The site on this target, an HTH iclR-type domain-containing protein from Sphingomonas, poses a problem of mixed chemistry. Its helices and loops set arginine and acidic side chains among prolines, isoleucines and a tryptophan, so an antibody Fv must cover nonpolar surface without burying charged groups unpaired.

Target sequence, possibly a single domain: MLPKELFAEPGWDLLLELFVADSNGHRLTARDVSDRANIPPTVLSRWLIHLTEIGFIVGDGDGNLDDLLTLSGKALDSIESVMSKANDLREAVS

Starting Fv: VH: EVQLQQSGADLVKPGASVKLSCTASGFTFSNLIMHWVKQRPEQGLEWIGRIVPSVGSAKYDPKFQGKATITTDTSSNTAYLQLSSLTSEDTAVYYCASDILEEYELSTYWGQGTSVTVSS VL: DIQMTQSPASLSASVGETVTITCRASGNIYDLLAWYQQKQGKSPQLLVYSASNLADGVPSRFSGSGSGTQYSLKINSLQPEDFGSYYCQHDGINGITFGGGTKLEIK

Predicted structure:
């Protein structure tokens, strides 16, 4: 289950950018995410600190914005669960 | 309104330890990052370390490894800074500061500071 | 470890003048650079984050610029309330480093 604070826009946008890129066989740097989602570097940095500590991002702690970001298995499972529930709600309405 | 309230001034002897507190109010969360910063008299700012209260893990500037210990009590929304083996170099004002994670804009709050004086 | 070199250490200026304070990082910091103001006896106050983003409530006469290893804070049309100390901060994922500070005195 995703932590409640992750549904604040920057955290979720970061996770979605990584998830979509991974689905297409691509990996992104933090700088790539900052540019794509128009998130200020410092705001992104704070979310990366938090996401690393809760085990959603797997990467080195030497952190600059050119390091490639990797979603953990825990993160992938949680994102897929949210996406599955969203699709179920859409089908039920239609 | 978010407020960070720090513990009162301490006068301590060399070789002792001190434990400072910083209590957050006006905001319900485990979604902040809490920092501790040192400022010696008439000097600049030094980062001591940070803690992510939702996990309880801390990270320190190498200069403060072995000197400082940062902990939290999430039930009371309080962060602590413990300083060990005090010397005159530890005489300073100590600030807590928090970064709030919820927005596209950075929100940062600072406590009022706690003065620690190490004197024989 | 990133080191921040801030200059000048002190600066005197008159009300209405424009001043610039600079910070140089020992390596690329990817715009993870903030500026703080500290008035005597008070806690630091954030002015700028991400090199150029003004913090909420900060007057538009303050501006940050730079990239890579070179960053600046500019104060246009200096007001009496602007004097005090200023610090740059590299605000990195693995740790924070402050510049040495600049004391701005009104003359």
């Amino acid at each position: 289950m995703l932590p409640k604070e992750l549904f604040a826009e920057p955290g979720w946008d970061l996770l979605l950018e990584l998830f979509v890129a991974d689905s297409n066989g691509h990996r992104l740097t933090a700088r790539d995410v900052s540019d794509r989602a128009n998130i200020p570097p410092t705001v992104l940095s704070r979310w990366l600190i938090h996401l690393t500590e809760i085990g959603f991002i797997v990467g080195d702690g030497d952190g600059n914005l050119d390091d490639l970001l990797t979603l953990s298995g825990k993160a992938l499972d949680s994102i897929e669960s949210v996406m599955s529930k969203a699709n179920d709600l859409r089908e039920a309405v239609s | 309104e978010v407020q960070l309230q720090q513990s009162g001034a301490d006068l301590v002897k060399p070789g002792a330890s001190v434990k400072l507190s910083c209590t957050a109010s006006g905001f319900t969360f485990s979604n902040l990052i809490m920092h501790w910063v040192k400022q010696r008299p008439e000097q600049g700012l030094e980062w001591i370390g940070r803690i992510v209260p939702s996990v309880g893990s801390a990270k320190y500037d190498p200069k403060f490894q072995g000197k400082a210990t940062i902990t939290t009590d999430t039930s009371s929304n309080t962060a602590y800074l413990q300083l060990s083996s005090l010397t005159s170099e530890d005489t300073a004002v100590y600030y807590c500061a928090s970064d709030i994670l919820e927005e596209y804009e950075l929100s940062t709050y600072w406590g009022q500071g706690t003065s620690v004086t190490v004197s024989s | 470890d990133i080191q921040m070199t801030q200059s000048p250490a002190s600066l005197s200026a008159s009300v209405g003048e424009t001043v610039t304070i600079t910070c140089r990082a020992s390596g690329n910091i990817y715009d993870l650079l903030a500026w703080y103001q500290q008035k005597q006896g008070k806690s630091p106050q954030l002015l700028v984050y991400s090199a150029s983003n003004l913090a909420d409530g900060v007057p538009s006469r303050f501006s940050g610029s730079g990239s890579g290893t070179q960053y600046s804070l500019k104060i246009n049309s200096l007001q009496p309330e602007d004097f005090g100390s200023y610090y740059c901060q590299h605000d990195g994922i693995n740790g924070i480093t402050f510049g040495g500070g600049t004391k701005l005195e009104i003359k």

Numbering runs sequentially along each chain. Binder residues are marked heavy or light, and all others belong to the target. Structures and binding effects alike are computed, not measured, and may be mistaken. Each trial mutates the template, the best design so far, and is compared with it.

## Trial 1: heavy 33

The mutation is I to M at heavy position 33, where isoleucine rests against target R46 and I49. Introducing methionine is predicted to leave binding intact, and the template stays. Methionine covers the same residues, suggesting that either nonpolar chain serves.

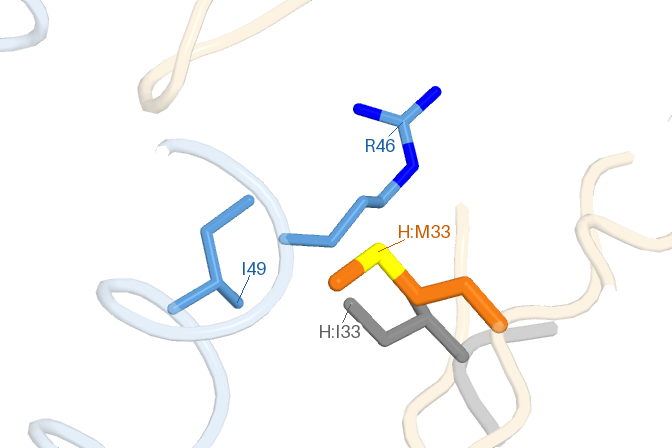
I to M at heavy position 33 beside target R46 and I49, with the old side chain gray, the new one orange and target residues blue. The close-ups each come from a single predicted structure, whose polar contacts are dashed; a bond that most other predictions lack is treated as absent in the text.

## Trial 2: light 31

This trial changes D to G at light position 31, which only grazes target P41 and T42. Under this mutation, predicted affinity holds steady, and the template is unchanged. Glycine makes no lasting contact, so the aspartate probably contributes little.

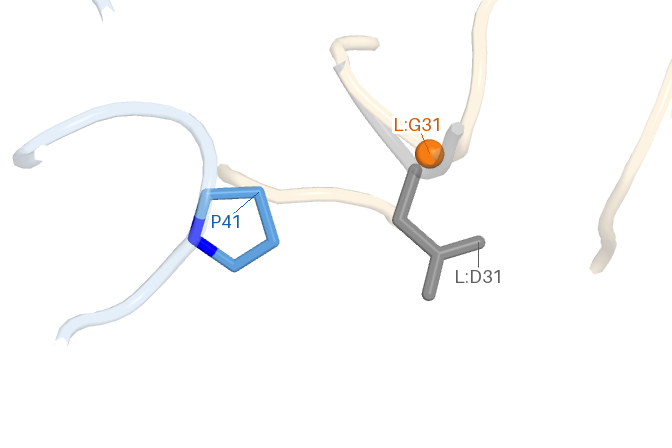
D to G at light position 31, with target P41.

## Trial 3: heavy 106

The mutation is L to W at heavy position 106, which lies against target T42 and R46. The substitution reduces predicted affinity and is dropped. Tryptophan touches the same residues, but light Y30 loses its hydrogen bond to target D66. The bulky ring may shift how the Fv sits.

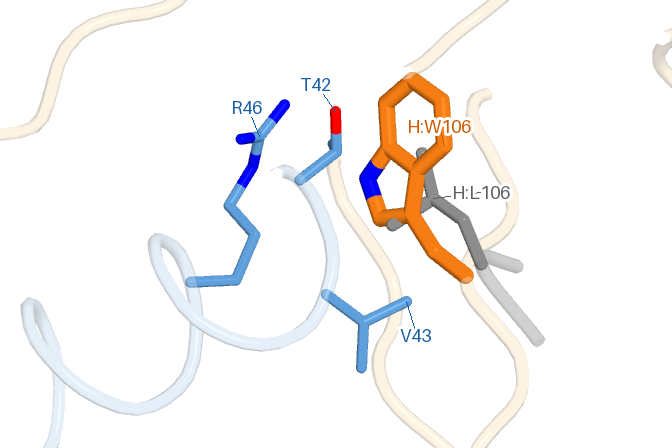
L to W at heavy position 106, with target T42, V43 and R46.

## Trial 4: light 50

The mutation is S to D at light position 50. Serine hydrogen-bonds to the side chain and backbone of target T42, and its own backbone bonds to that residue too. Introducing aspartate is expected to lower binding, so serine stays. Aspartate presses against P41 and T42 but loses the bond from its own backbone, perhaps because a larger, charged group fits this close network poorly.

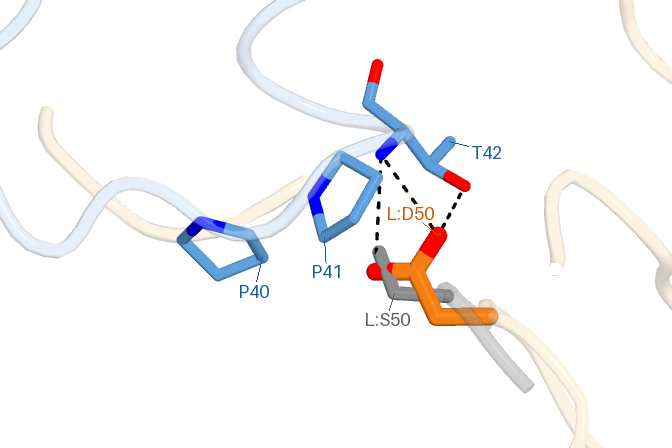
S to D at light position 50, with target P40, P41 and T42.

## Trial 5: heavy 57 and light 94

This trial pairs S to T at heavy position 57 with N to T at light position 94. The serine hydrogen-bonds to target E53, and the asparagine to the backbone of target D62. Under the pair, computed affinity holds steady, and neither is adopted. Both bonds give way to glancing contacts, which suggests that neither is essential.

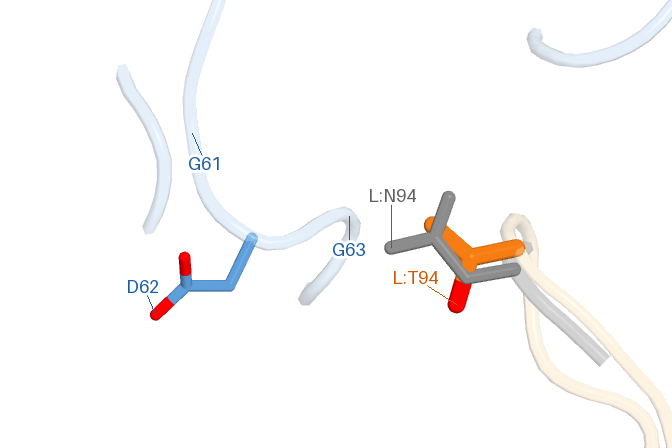
N to T at light position 94, with target G61, D62 and G63.

## Trial 6: heavy 101 and light 49

The mutations are L to S at heavy position 101 and Y to L at light framework position 49. Heavy L101 covers target R46, W47 and H50, while light Y49 brushes P40, T42 and V43. The double substitution reduces predicted affinity and is discarded.

Heavy S101 makes only a hydrogen bond to W47. Light L49 settles against T42, and light S50 loses its backbone-mediated bonds there. Lost nonpolar cover or the disturbed T42 network could be responsible; the trial does not separate them.

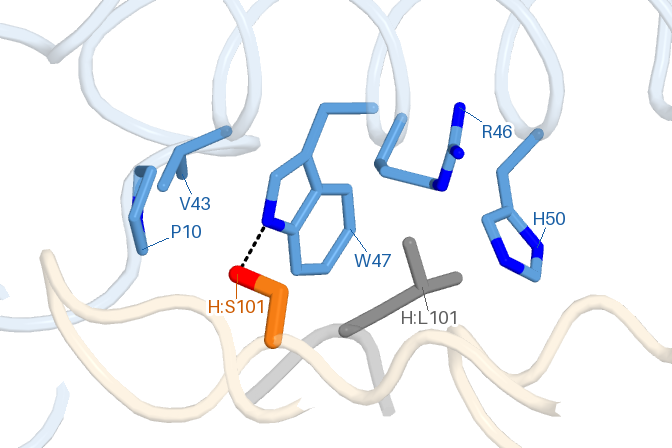
L to S at heavy position 101, with target R46, W47 and H50.

## Trial 7: light 50

The mutation is S to T at light position 50, the hydrogen-bonding partner of target T42. Introducing threonine is predicted to lower binding, and the template stands. Threonine touches P41 and keeps the side-chain bond to T42, but the bonds involving either backbone disappear. Taken with the aspartate result, this suggests that the network depends on serine's small size.

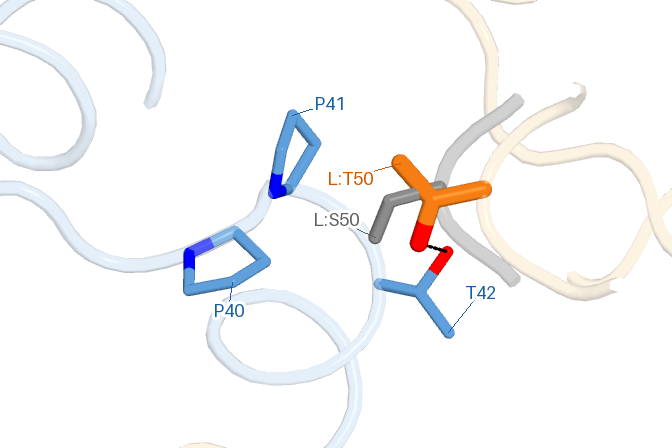
S to T at light position 50, with target P40, P41 and T42.

## Trial 8: heavy 57

Here S to T at heavy position 57 comes alone, replacing the serine that bonds to target E53. Under this mutation, modelled affinity is about level, and serine is retained. Threonine only skims E53, again implying a dispensable bond, possibly because water can take its place.

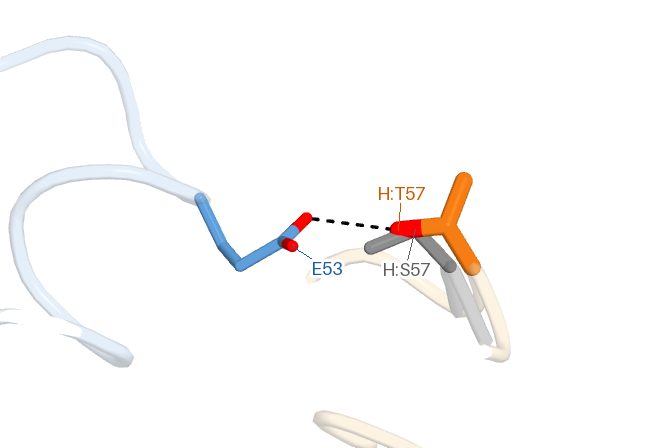
S to T at heavy position 57, with target E53.

## Trial 9: heavy 33 and light 93

This trial combines I to Y at heavy position 33 with I to V at light position 93. The heavy isoleucine contacts target R46 and I49, and the light one S45, L48 and G63. The paired substitution reduces computed affinity and is not kept.

Tyrosine holds the old contacts and adds a hydrogen bond to the R46 backbone, while valine trades L48 for I49. Nearby, heavy D99 loses packing against R46, heavy L101 against H50 and heavy V55 against I54. Looser packing may outweigh the new bond, though neither mutation can be blamed alone.

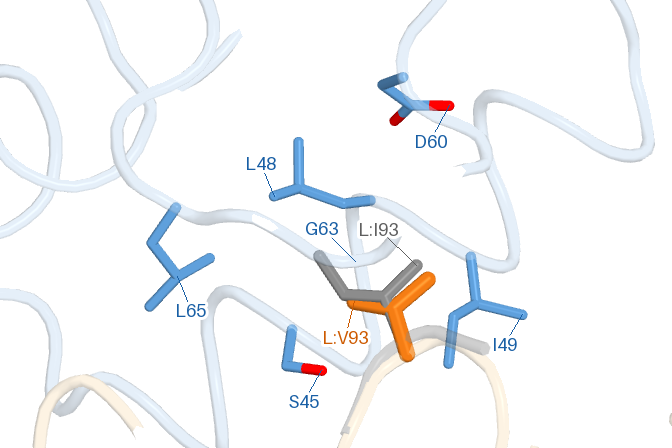
I to V at light position 93, with target S45, L48, I49 and G63.

## Trial 10: heavy 31

The mutation is N to S at heavy position 31, in marginal contact with target E5. Introducing serine is expected to leave binding intact, and the template does not change. Serine's contact with E5 is similarly faint, consistent with a tolerant position at the rim.

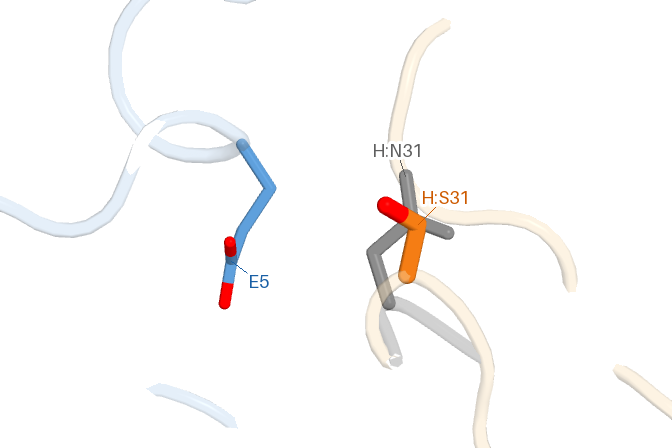
N to S at heavy position 31, with target E5.

## Trial 11: heavy 55 and 101

The mutations are V to T at heavy position 55 and L to Y at heavy position 101. The valine lies against target E53 and I54, and the leucine against R46, W47 and H50. Under the pair, predicted affinity goes up, and both enter the template.

Threonine preserves the valine's contacts. Tyrosine lies against R46 and W47 and hydrogen-bonds to W47 through its own backbone, while light D91 gains packing against R46. An aromatic ring plausibly suits arginine and tryptophan neighbours, but the gain cannot be assigned to either mutation alone.

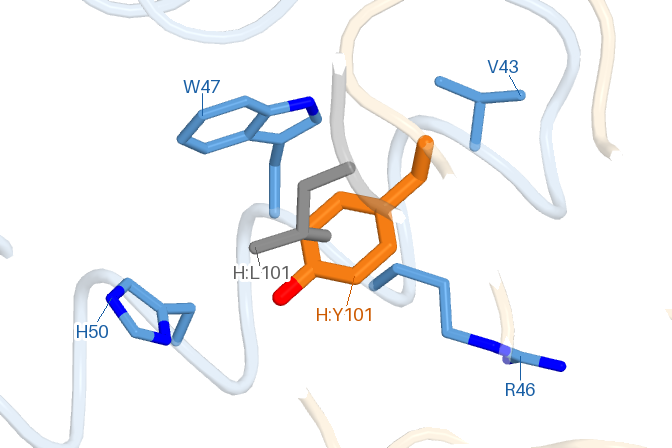
L to Y at heavy position 101, with target V43, R46, W47 and H50.

## Trial 12: light 32

The mutation is L to V at light position 32, which spans target P41 and L65. The substitution sharply reduces predicted affinity, so leucine remains. Valine touches P41, T42 and S45 but misses L65. Light I93 leaves S45 and L48, and heavy I33 leaves R46. The shorter, beta-branched side chain appears to reseat the target against both chains.

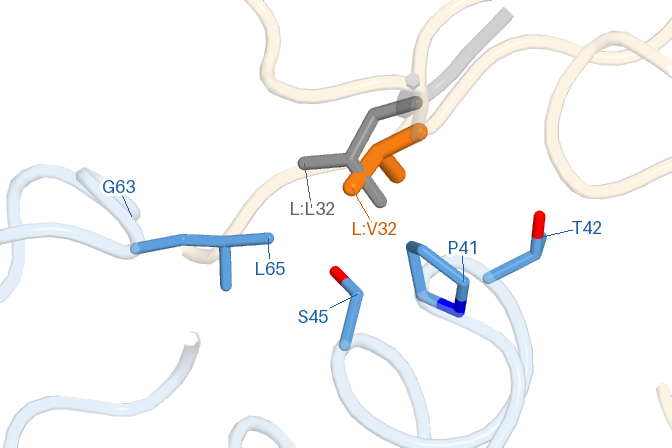
L to V at light position 32, with target P41, T42, S45 and L65.

## Trial 13: heavy 52

This trial changes V to Y at heavy position 52, where valine contacts target E53. Introducing tyrosine is predicted to raise binding, and it joins the template. Tyrosine keeps E53 and extends to H50, adding packing and a hydrogen bond. Heavy T55 exchanges its packing for a hydrogen bond to E53, and light L32 loses L65. The likely benefit is a ring that reaches the histidine and offers it a polar partner.

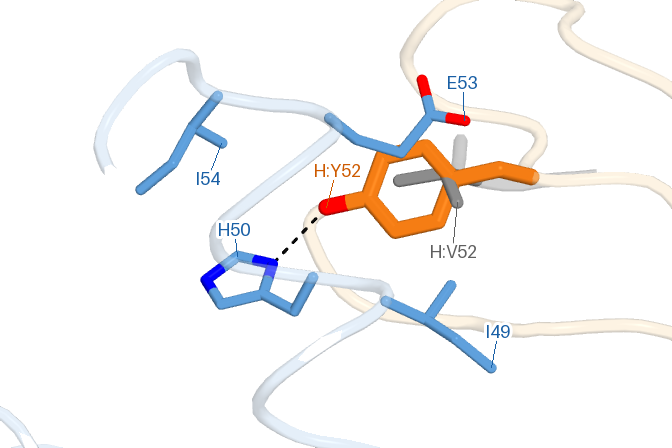
V to Y at heavy position 52, with target I49, H50, E53 and I54.

## Trial 14: light 91

The mutation is D to H at light position 91, whose carboxylate forms a salt bridge with target R46. Under this mutation, predicted affinity falls steeply, and aspartate is kept. The variant cannot be placed reliably on the target, so its contacts are unknown. Histidine is larger and lacks the negative charge, making loss of the salt bridge a plausible cause.

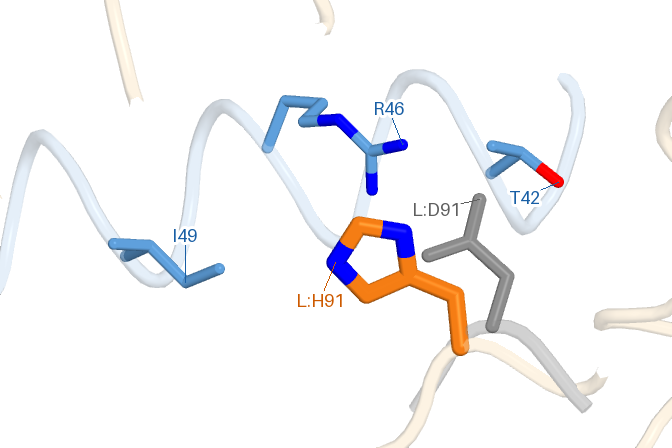
D to H at light position 91, overlaid on the template's pose, with target T42, R46 and I49.

## Trial 15: heavy 106

The mutation is L to E at heavy position 106, which in the current template rests on target T42. The substitution greatly reduces computed affinity and is rejected. Glutamate gains a hydrogen bond to T42 and a salt bridge with R46, while heavy I33 loses R46 and heavy N31 loses H50.

These contacts do not readily explain so large a drop. Stripping water from another carboxylate may cost more than it returns when heavy D99 and light D91 already pair with R46. Since tryptophan also fares worse, the position seems to prefer a moderately sized nonpolar residue.

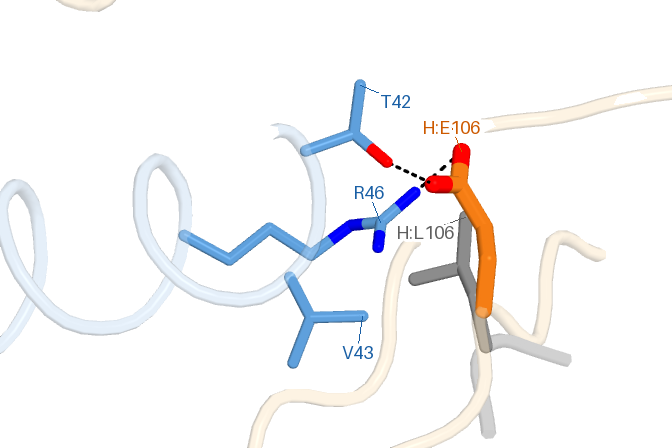
L to E at heavy position 106, with target T42, V43 and R46.

## The resulting design

The best design overall is: VH: EVQLQQSGADLVKPGASVKLSCTASGFTFSNLIMHWVKQRPEQGLEWIGRIYPSTGSAKYDPKFQGKATITTDTSSNTAYLQLSSLTSEDTAVYYCASDIYEEYELSTYWGQGTSVTVSS VL: DIQMTQSPASLSASVGETVTITCRASGNIYDLLAWYQQKQGKSPQLLVYSASNLADGVPSRFSGSGSGTQYSLKINSLQPEDFGSYYCQHDGINGITFGGGTKLEIK

It carries V to Y at heavy position 52, V to T at heavy position 55 and L to Y at heavy position 101. It is predicted to bind better than the starting Fv, with moderate confidence in the modelled interface.

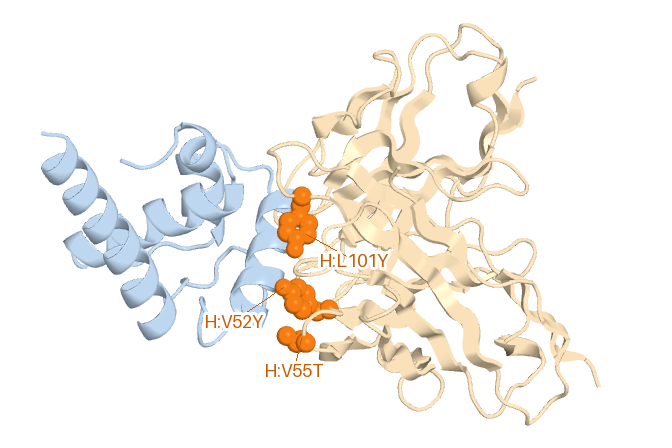
The whole final complex, with the target pale blue, the binder pale orange and side chains that differ from the start as orange spheres.

The predictions favor an interface centred on target R46, with aspartates at light 91 and heavy 99 pairing with its charge, although heavy 99 is untested. They favor tyrosine at heavy 52 to reach H50, and tyrosine at heavy 101 over R46 and W47, the latter supported only together with threonine at heavy 55. Around P41 and T42, they favor a small hydrogen-bonding serine at light 50 and leucines at light 32 and heavy 106. Heavy 31 and 57 and light 31 and 94 tolerate the mutations tried, and heavy 33 accepts methionine.

The changes to avoid, on these predictions, are enlarging light 50, shortening light 32, replacing the acid at light 91 and adding bulk or negative charge at heavy 106. An extra hydrogen bond or salt bridge is not enough by itself: the favored side chains also fit the surrounding packing.